# Fitting a nanobody to a DUF4160 domain

Aromatic rings on a protein surface pose a mixed chemical problem: their faces favor close, nonpolar contact, while their polar edges need water or a hydrogen-bond partner. Our target, a DUF4160 domain-containing protein from a Flavobacteriales bacterium, presents tryptophan, tyrosine and histidine on its strands, beside a glutamate-rich loop. A binder has to accommodate both the rings and the charge.

Target sequence: MAPKAIKPDVEGYAFYFWSEEGAEPPHVHVNKGDGHAKWWLLPEPVEVYSYGFKKQERKRIYELINTHHGTIIKAWNSHFKRQ

Starting nanobody: QVQLQESGGGLVQAGGSLRLSCAASGSSISGLAMGWYRQAPGKEREFVATILSNGKTYYADSVKGRFTISRDNAKNTVYLQMNSLKPEDTAVYYCAVVDPRRFSGGRPSEYWGQGTQVTVSS

A model of the two together, with the target as the first chain:
Amino acid sequence: MAPKAIKPDVEGYAFYFWSEEGAEPPHVHVNKGDGHAKWWLLPEPVEVYSYGFKKQERKRIYELINTHHGTIIKAWNSHFKRQ
Amino acid sequence: QVQLQESGGGLVQAGGSLRLSCAASGSSISGLAMGWYRQAPGKEREFVATILSNGKTYYADSVKGRFTISRDNAKNTVYLQMNSLKPEDTAVYYCAVVDPRRFSGGRPSEYWGQGTQVTVSS
């Protein structure tokens, strides 16, 4: 099971990593309800795909990723640098 | 359901170039992120490059400056131009696509090609 990048969930959004993706550039997966998305983190957050999120939710996810950017990057490095 | 077919692999001398193609059928890949991965014998599969629906690209550090991913949505095809090839680039190259509109087992569906062999001799 992939670990959470931010604990606890923020506004119901879960931010997490999939364990088999450590060889890829730093990224994070986002889930809330039926919505799911993937975002690259460097050099800036970029939405890779999004499904089931409304425009306002996608904008909010972007804002949250920017607010927590350093935390997510640190969590990525801590999780994957031991692989 | 997308079917992917890679082509363009072969044997090439170090320093040479190859262009891989990934032709998609069954559905349009327009609007989807596409990627190239590779696997050498006895090693884990590794990320090579990705291209997003808006054209933005990302590369593994080991290939930056040498490889270029591109797409032609009208031909439903993604390309990988590989220049300045090295023996360590020898691998089976796979293209892949994630369709976030199809969901199975708690994850978006992933579709993979059969792979094309690239062999770089010294």

All structures and binding outcomes here come from computation, not experiment. Residues are numbered sequentially along each chain, without an antibody numbering scheme. Each design is compared with the parent, meaning the best design so far.

## CDR3 and CDR2 against the target's strands

Val98Thr, in the binder's CDR3, leaves the modelled interaction about the same. Threonine has valine's branched shape, with a hydroxyl replacing one methyl, and it rests against the target's Tyr49 just as valine does. The starting design remains the parent.

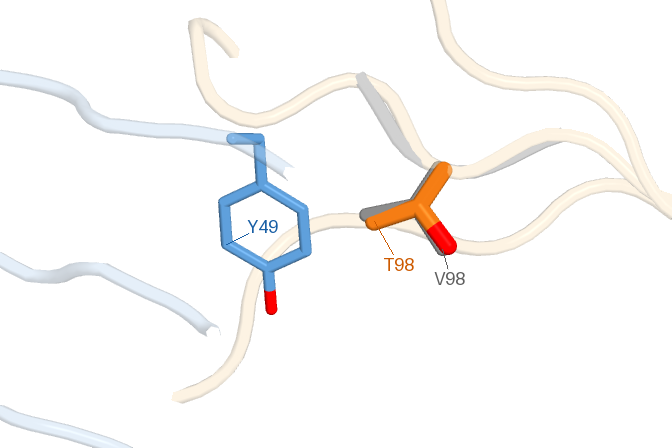
Val98Thr beside the target's Tyr49, with the old side chain in gray, the new one in orange and target residues in blue. Throughout, dashed lines are the polar contacts of just the one model drawn; the description keeps to bonds found in a majority of the models.

With Leu52Gly in CDR2, the modelled interaction gets much stronger. Leucine lies against the target's Val48, which glycine only grazes. However, the binder's Ala33 now reaches target Val48 and Tyr49, its Tyr37 settles against target Glu24, and its Glu110 no longer sits near the like-charged target Glu21. The leucine probably acts as a spacer, keeping the surfaces from closing. This design becomes the parent.

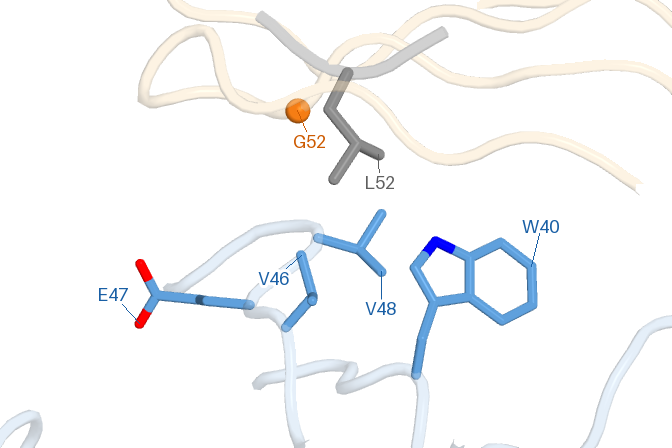
Leu52Gly with the target's Trp40, Val46, Glu47 and Val48.

Pro108Ser, in CDR3, scores far below the parent and yields no reliable binding arrangement. The proline sits against the target's Trp18 and Tyr49. Its ring offers a nonpolar surface to these aromatics and also restrains the backbone, so a small, flexible, polar serine may give up both advantages. Proline stays.

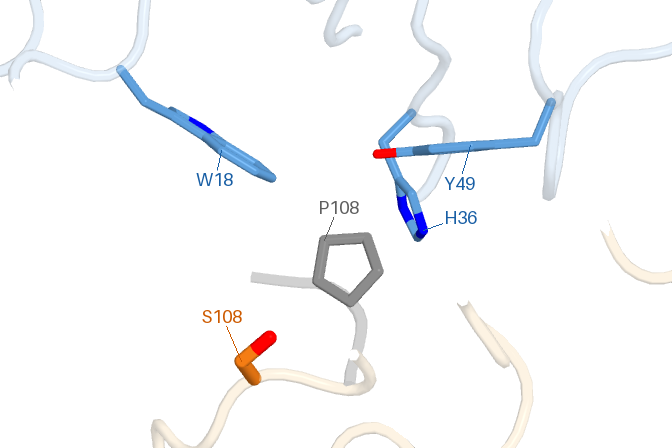
Pro108Ser laid onto the parent's pose, with the target's Trp18, His36 and Tyr49.

## The patch around target Trp40, Val48 and Tyr49

The predicted effect of Gly52Ser is strongly negative. Serine makes fuller contact with the target's Val48 than glycine does, but the binder's Thr50 loses the hydrogen bond to target Trp40 that it has in the parent. Even a small side chain here seems enough to disturb the neighboring fit, and glycine is kept.

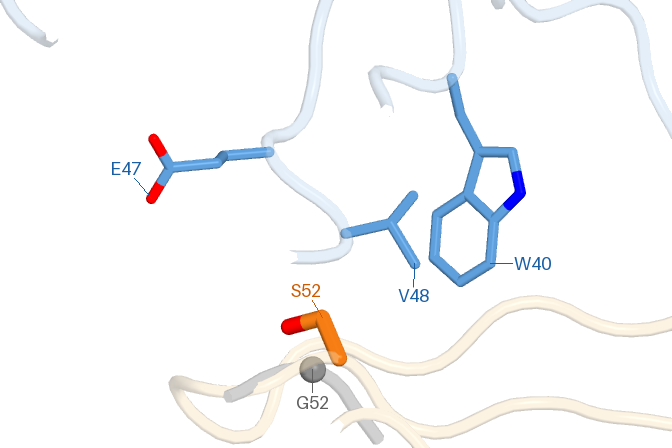
Gly52Ser with the target's Trp40, Glu47 and Val48.

Val98Ile scores level with the parent and is not adopted. The larger side chain still leans on the target's Tyr49, while the binder's Ala33 loses its contact with that ring. Taken with the threonine result, this suggests some latitude among branched residues at position 98.

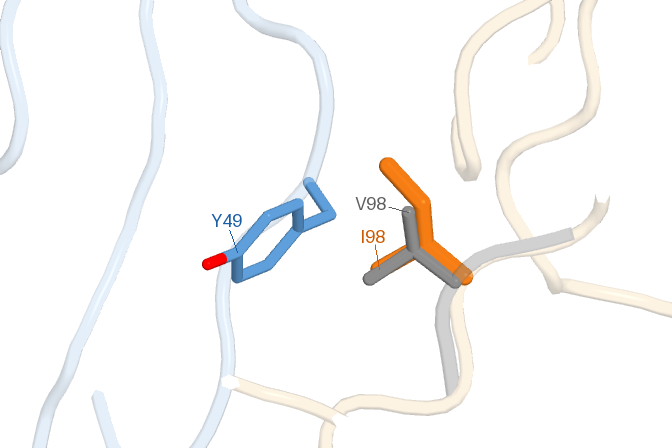
Val98Ile beside the target's Tyr49.

Thr50Ser, in CDR2, is predicted to be very harmful, and the binder finds no dependable placement. Threonine both hydrogen-bonds to the target's Trp40 and presses against it. Serine retains the hydroxyl, so the missing methyl probably matters, either as a contact surface or as a way of orienting that hydroxyl. The parent stands.

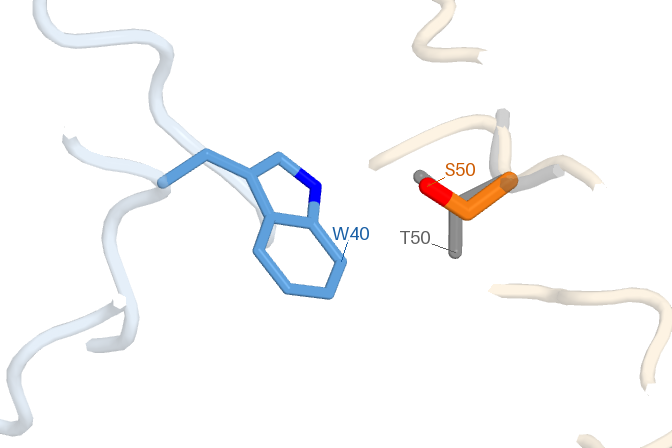
Thr50Ser laid onto the parent's pose, beside the target's Trp40.

Gly52Phe makes the modelled interaction much weaker. The ring reaches the target's Trp40, Val46 and Val48, and the binder's Tyr37 and Tyr58 pick up contacts with target Ala23 and Pro43, respectively. Yet binder Ala33 comes away from target Val48 and Tyr49, and Tyr37 loses its hydrogen bond to target Glu24. Leucine, serine and phenylalanine all trail glycine, which suggests that a side chain here costs more in overall fit than it gains locally. Glycine remains.

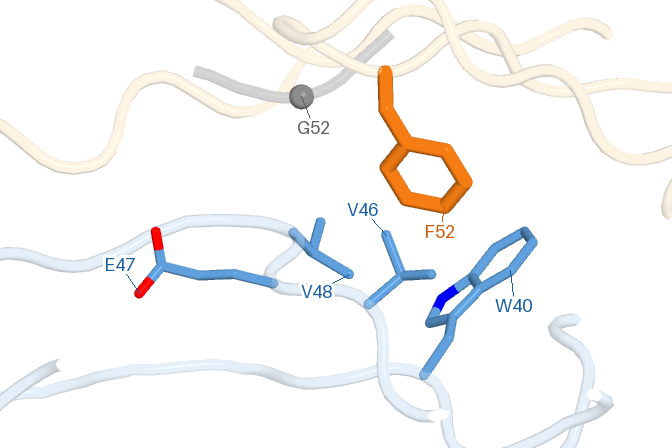
Gly52Phe with the target's Trp40, Val46, Glu47 and Val48.

Tyr58Leu, also in CDR2, scores far below the parent and is set aside. Tyrosine spans the target's Pro25, Trp40, Leu42 and Val46 and hydrogen-bonds to the Leu42 backbone. Leucine keeps only the Trp40 contact, and the bond from binder Thr50 to Trp40 disappears too. Hydrophobicity alone apparently cannot replace a broad ring with a polar tip.

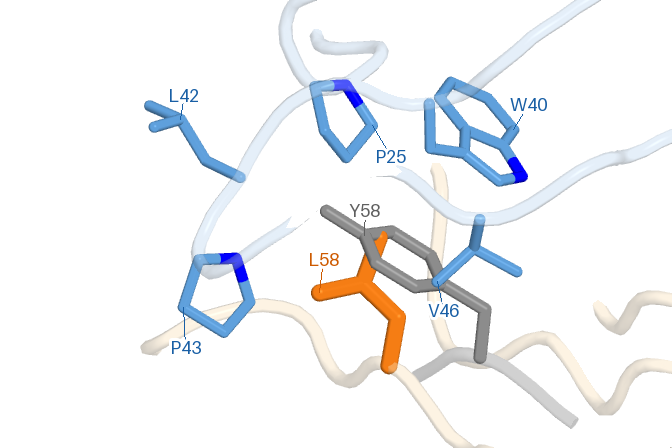
Tyr58Leu with the target's Pro25, Trp40, Leu42, Pro43 and Val46.

For Tyr58Glu, the predicted effect is strongly negative, with no trustworthy model of the complex. Glutamate lacks the ring that covers the target's Pro25, Trp40, Leu42 and Val46. It would also bring a charge into largely nonpolar surroundings, where shedding water is costly. Tyrosine is retained.

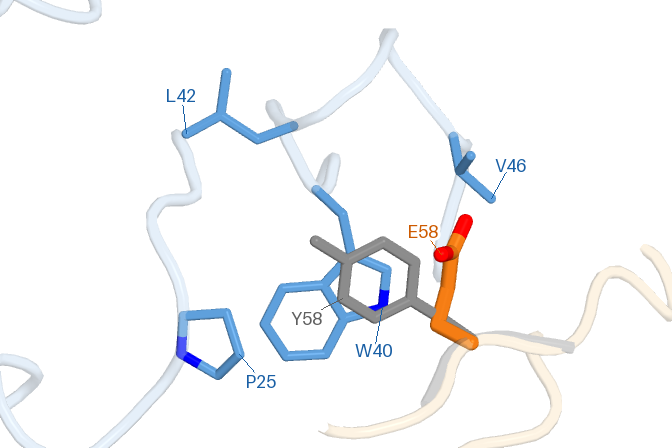
Tyr58Glu laid onto the parent's pose, with the target's Pro25, Trp40, Leu42 and Val46.

## CDR3 between the acidic loop and target His36

Glu110Tyr, in CDR3, scores above the parent. The glutamate has no persistent partner, whereas tyrosine hydrogen-bonds to the target's Lys38. The binder's Arg45 and Phe47 gain backbone hydrogen bonds with target Ala23, and its Ala33 backbone bonds to target Tyr51. In exchange, binder Thr50, Pro100 and Arg101 lose nonpolar contacts with target Trp40, Tyr49 and Tyr51, respectively. A neutral residue with long reach plausibly suits the acidic neighborhood better than another carboxylate. This is the new parent, carrying Leu52Gly/Glu110Tyr.

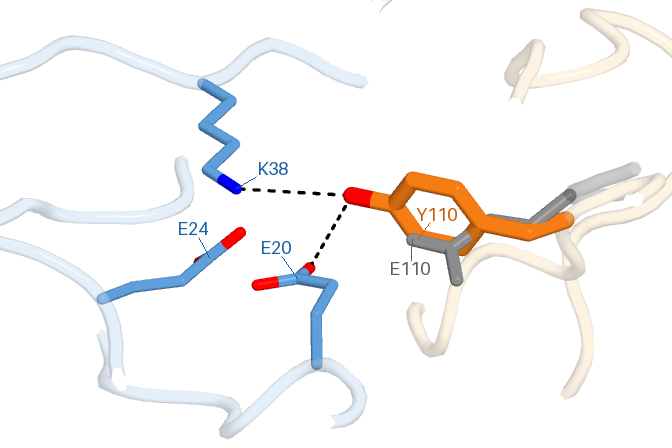
Glu110Tyr with the target's Glu20, Glu24 and Lys38.

Gly105Arg is predicted to be harmless but brings no gain, so it is not kept. Neither residue makes lasting contact with the target from this part of CDR3. A positive charge may look attractive against an acidic loop, but this one finds no partner.

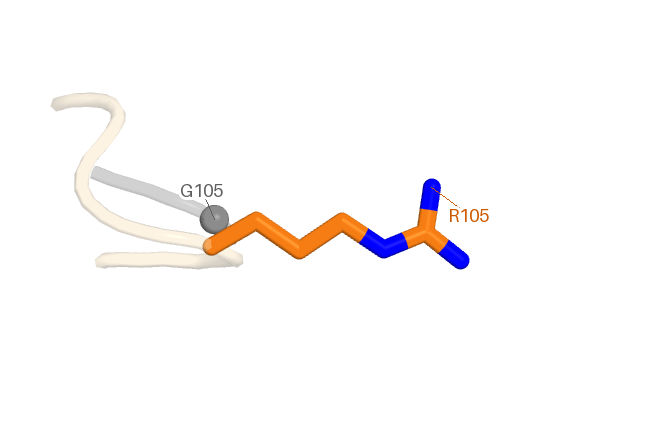
Gly105Arg, with no target residue close enough to be drawn.

With Phe103Ile in CDR3, the modelled interaction gets stronger. Phenylalanine contacts the target's His36, Tyr49 and Tyr51, while isoleucine only brushes His36. Around it, the binder's Gly106 switches its backbone hydrogen bond from target Tyr16 to His36, and binder Arg107 bonds to Tyr16 instead. Binder Thr50 regains its nonpolar contact with target Trp40, while Pro108 leaves target Trp18 and His29. The smaller side chain may let the loop settle more favorably, though no single contact clearly explains the gain. The parent now carries Leu52Gly/Phe103Ile/Glu110Tyr.

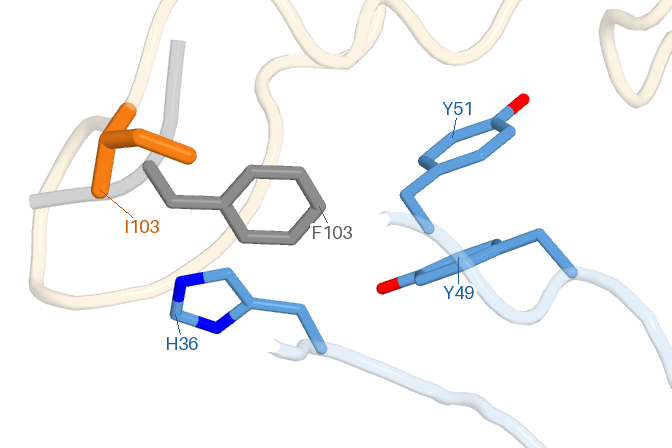
Phe103Ile with the target's His36, Tyr49 and Tyr51.

Tyr110Val scores far below this parent, and the prediction fails to settle on a bound arrangement. Tyrosine lies along the target's Glu21 as well as bonding to Lys38. Valine is short and has no hydroxyl, so the earlier gain probably reflects more than the removal of glutamate's charge. Tyrosine stays.

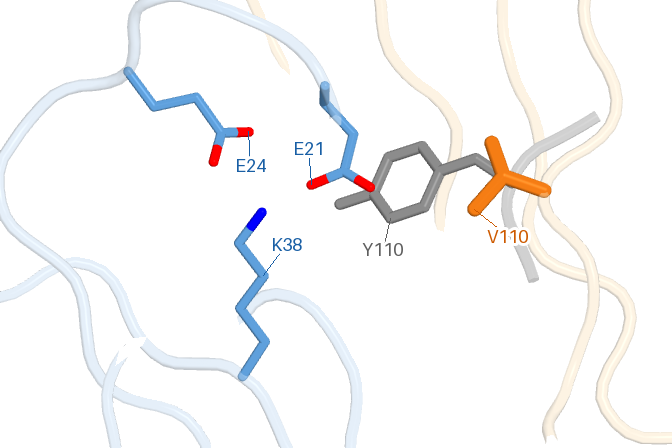
Tyr110Val laid onto the parent's pose, with the target's Glu21, Glu24 and Lys38.

## CDR2 and CDR3 near target Trp40 and Tyr16

The predicted effect of Thr57Tyr, in CDR2, is neutral. Both side chains make only glancing contact with the target's Val46, so the added ring finds little to cover. Binder Thr50 loses its nonpolar contact with target Trp40, without an evident penalty. The parent is unchanged.

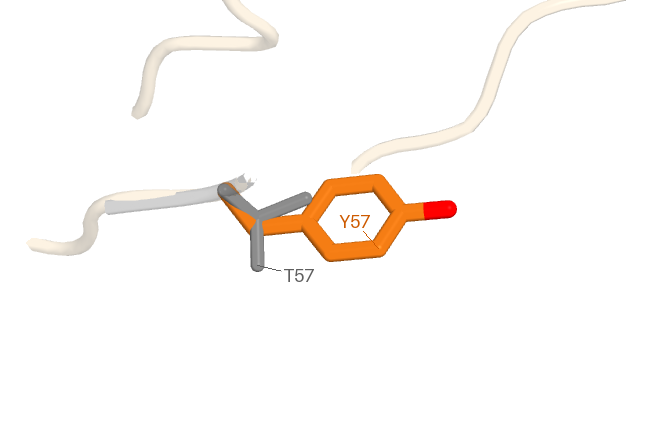
Thr57Tyr, with no target residue close enough to be drawn.

Thr50Ala is predicted to be very harmful, leaving no credible bound model. Alanine cannot make threonine's hydrogen bond to the target's Trp40 and offers less surface to the ring. Since serine also fares badly, the position seems to need the hydroxyl and branched shape together. Threonine is kept.

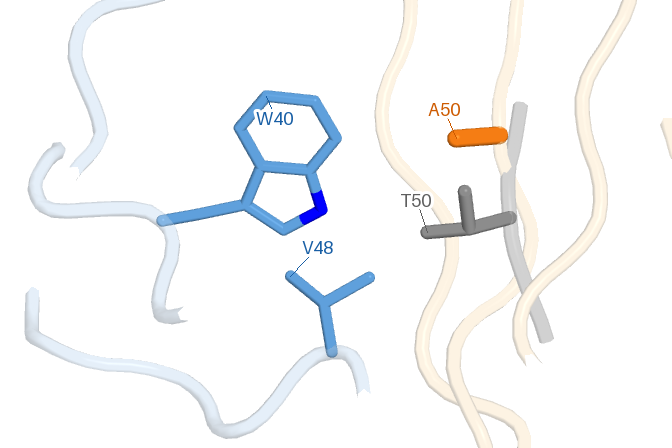
Thr50Ala laid onto the parent's pose, with the target's Trp40 and Val48.

Gly106Ala, in CDR3, makes the modelled interaction weaker. The backbone hydrogen bond moves from the target's His36 to Tyr16, and binder Arg107 loses its own bond to Tyr16. This largely undoes the bonding switch seen with Phe103Ile, perhaps because alanine restricts a backbone shape available to glycine. The change is dropped.

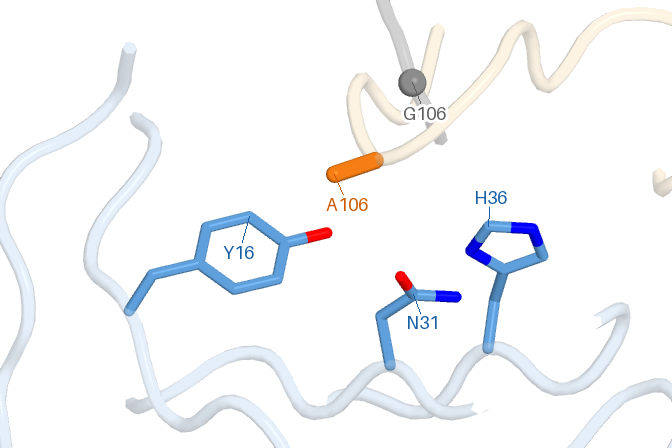
Gly106Ala with the target's Tyr16, Asn31 and His36.

## The whole interface

The best design carries Leu52Gly/Phe103Ile/Glu110Tyr. Its predicted binding scores far above that of the starting nanobody, and its interface is modelled with confidence.

Final sequence: QVQLQESGGGLVQAGGSLRLSCAASGSSISGLAMGWYRQAPGKEREFVATIGSNGKTYYADSVKGRFTISRDNAKNTVYLQMNSLKPEDTAVYYCAVVDPRRISGGRPSYYWGQGTQVTVSS

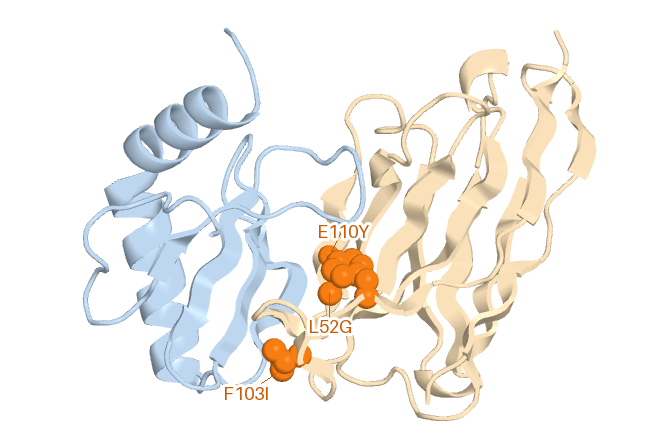
The final complex, with the target in pale blue, the binder in pale orange and the side chains that differ from the start as orange spheres.

The predictions favor a binder that fits closely around the target's Trp40. That calls for threonine at binder position 50, to hydrogen-bond with the indole, and tyrosine at 58, to cover the nonpolar patch and reach the target's Leu42 backbone. Glycine at 52 appears to let binder Ala33 close onto target Val48 and Tyr49.

In CDR3, they favor proline at 108 against the target's aromatic rings, glycine at 106 for a backbone bond to target His36, and isoleucine over phenylalanine at 103. Tyrosine at 110 reaches target Lys38 and Glu21. The binder's framework also holds the acidic loop through Tyr37, Glu44, Arg45, Phe47 and Trp112, although these positions are untested. Positions 57, 98 and 105 tolerate the changes tried without benefiting from them.

The predictions argue against adding a side chain at 52 or 106, trimming Thr50, or giving up the rings at 58, 108 and 110. On this target, they favor residues that let their neighbors fit, even when those residues make little contact themselves.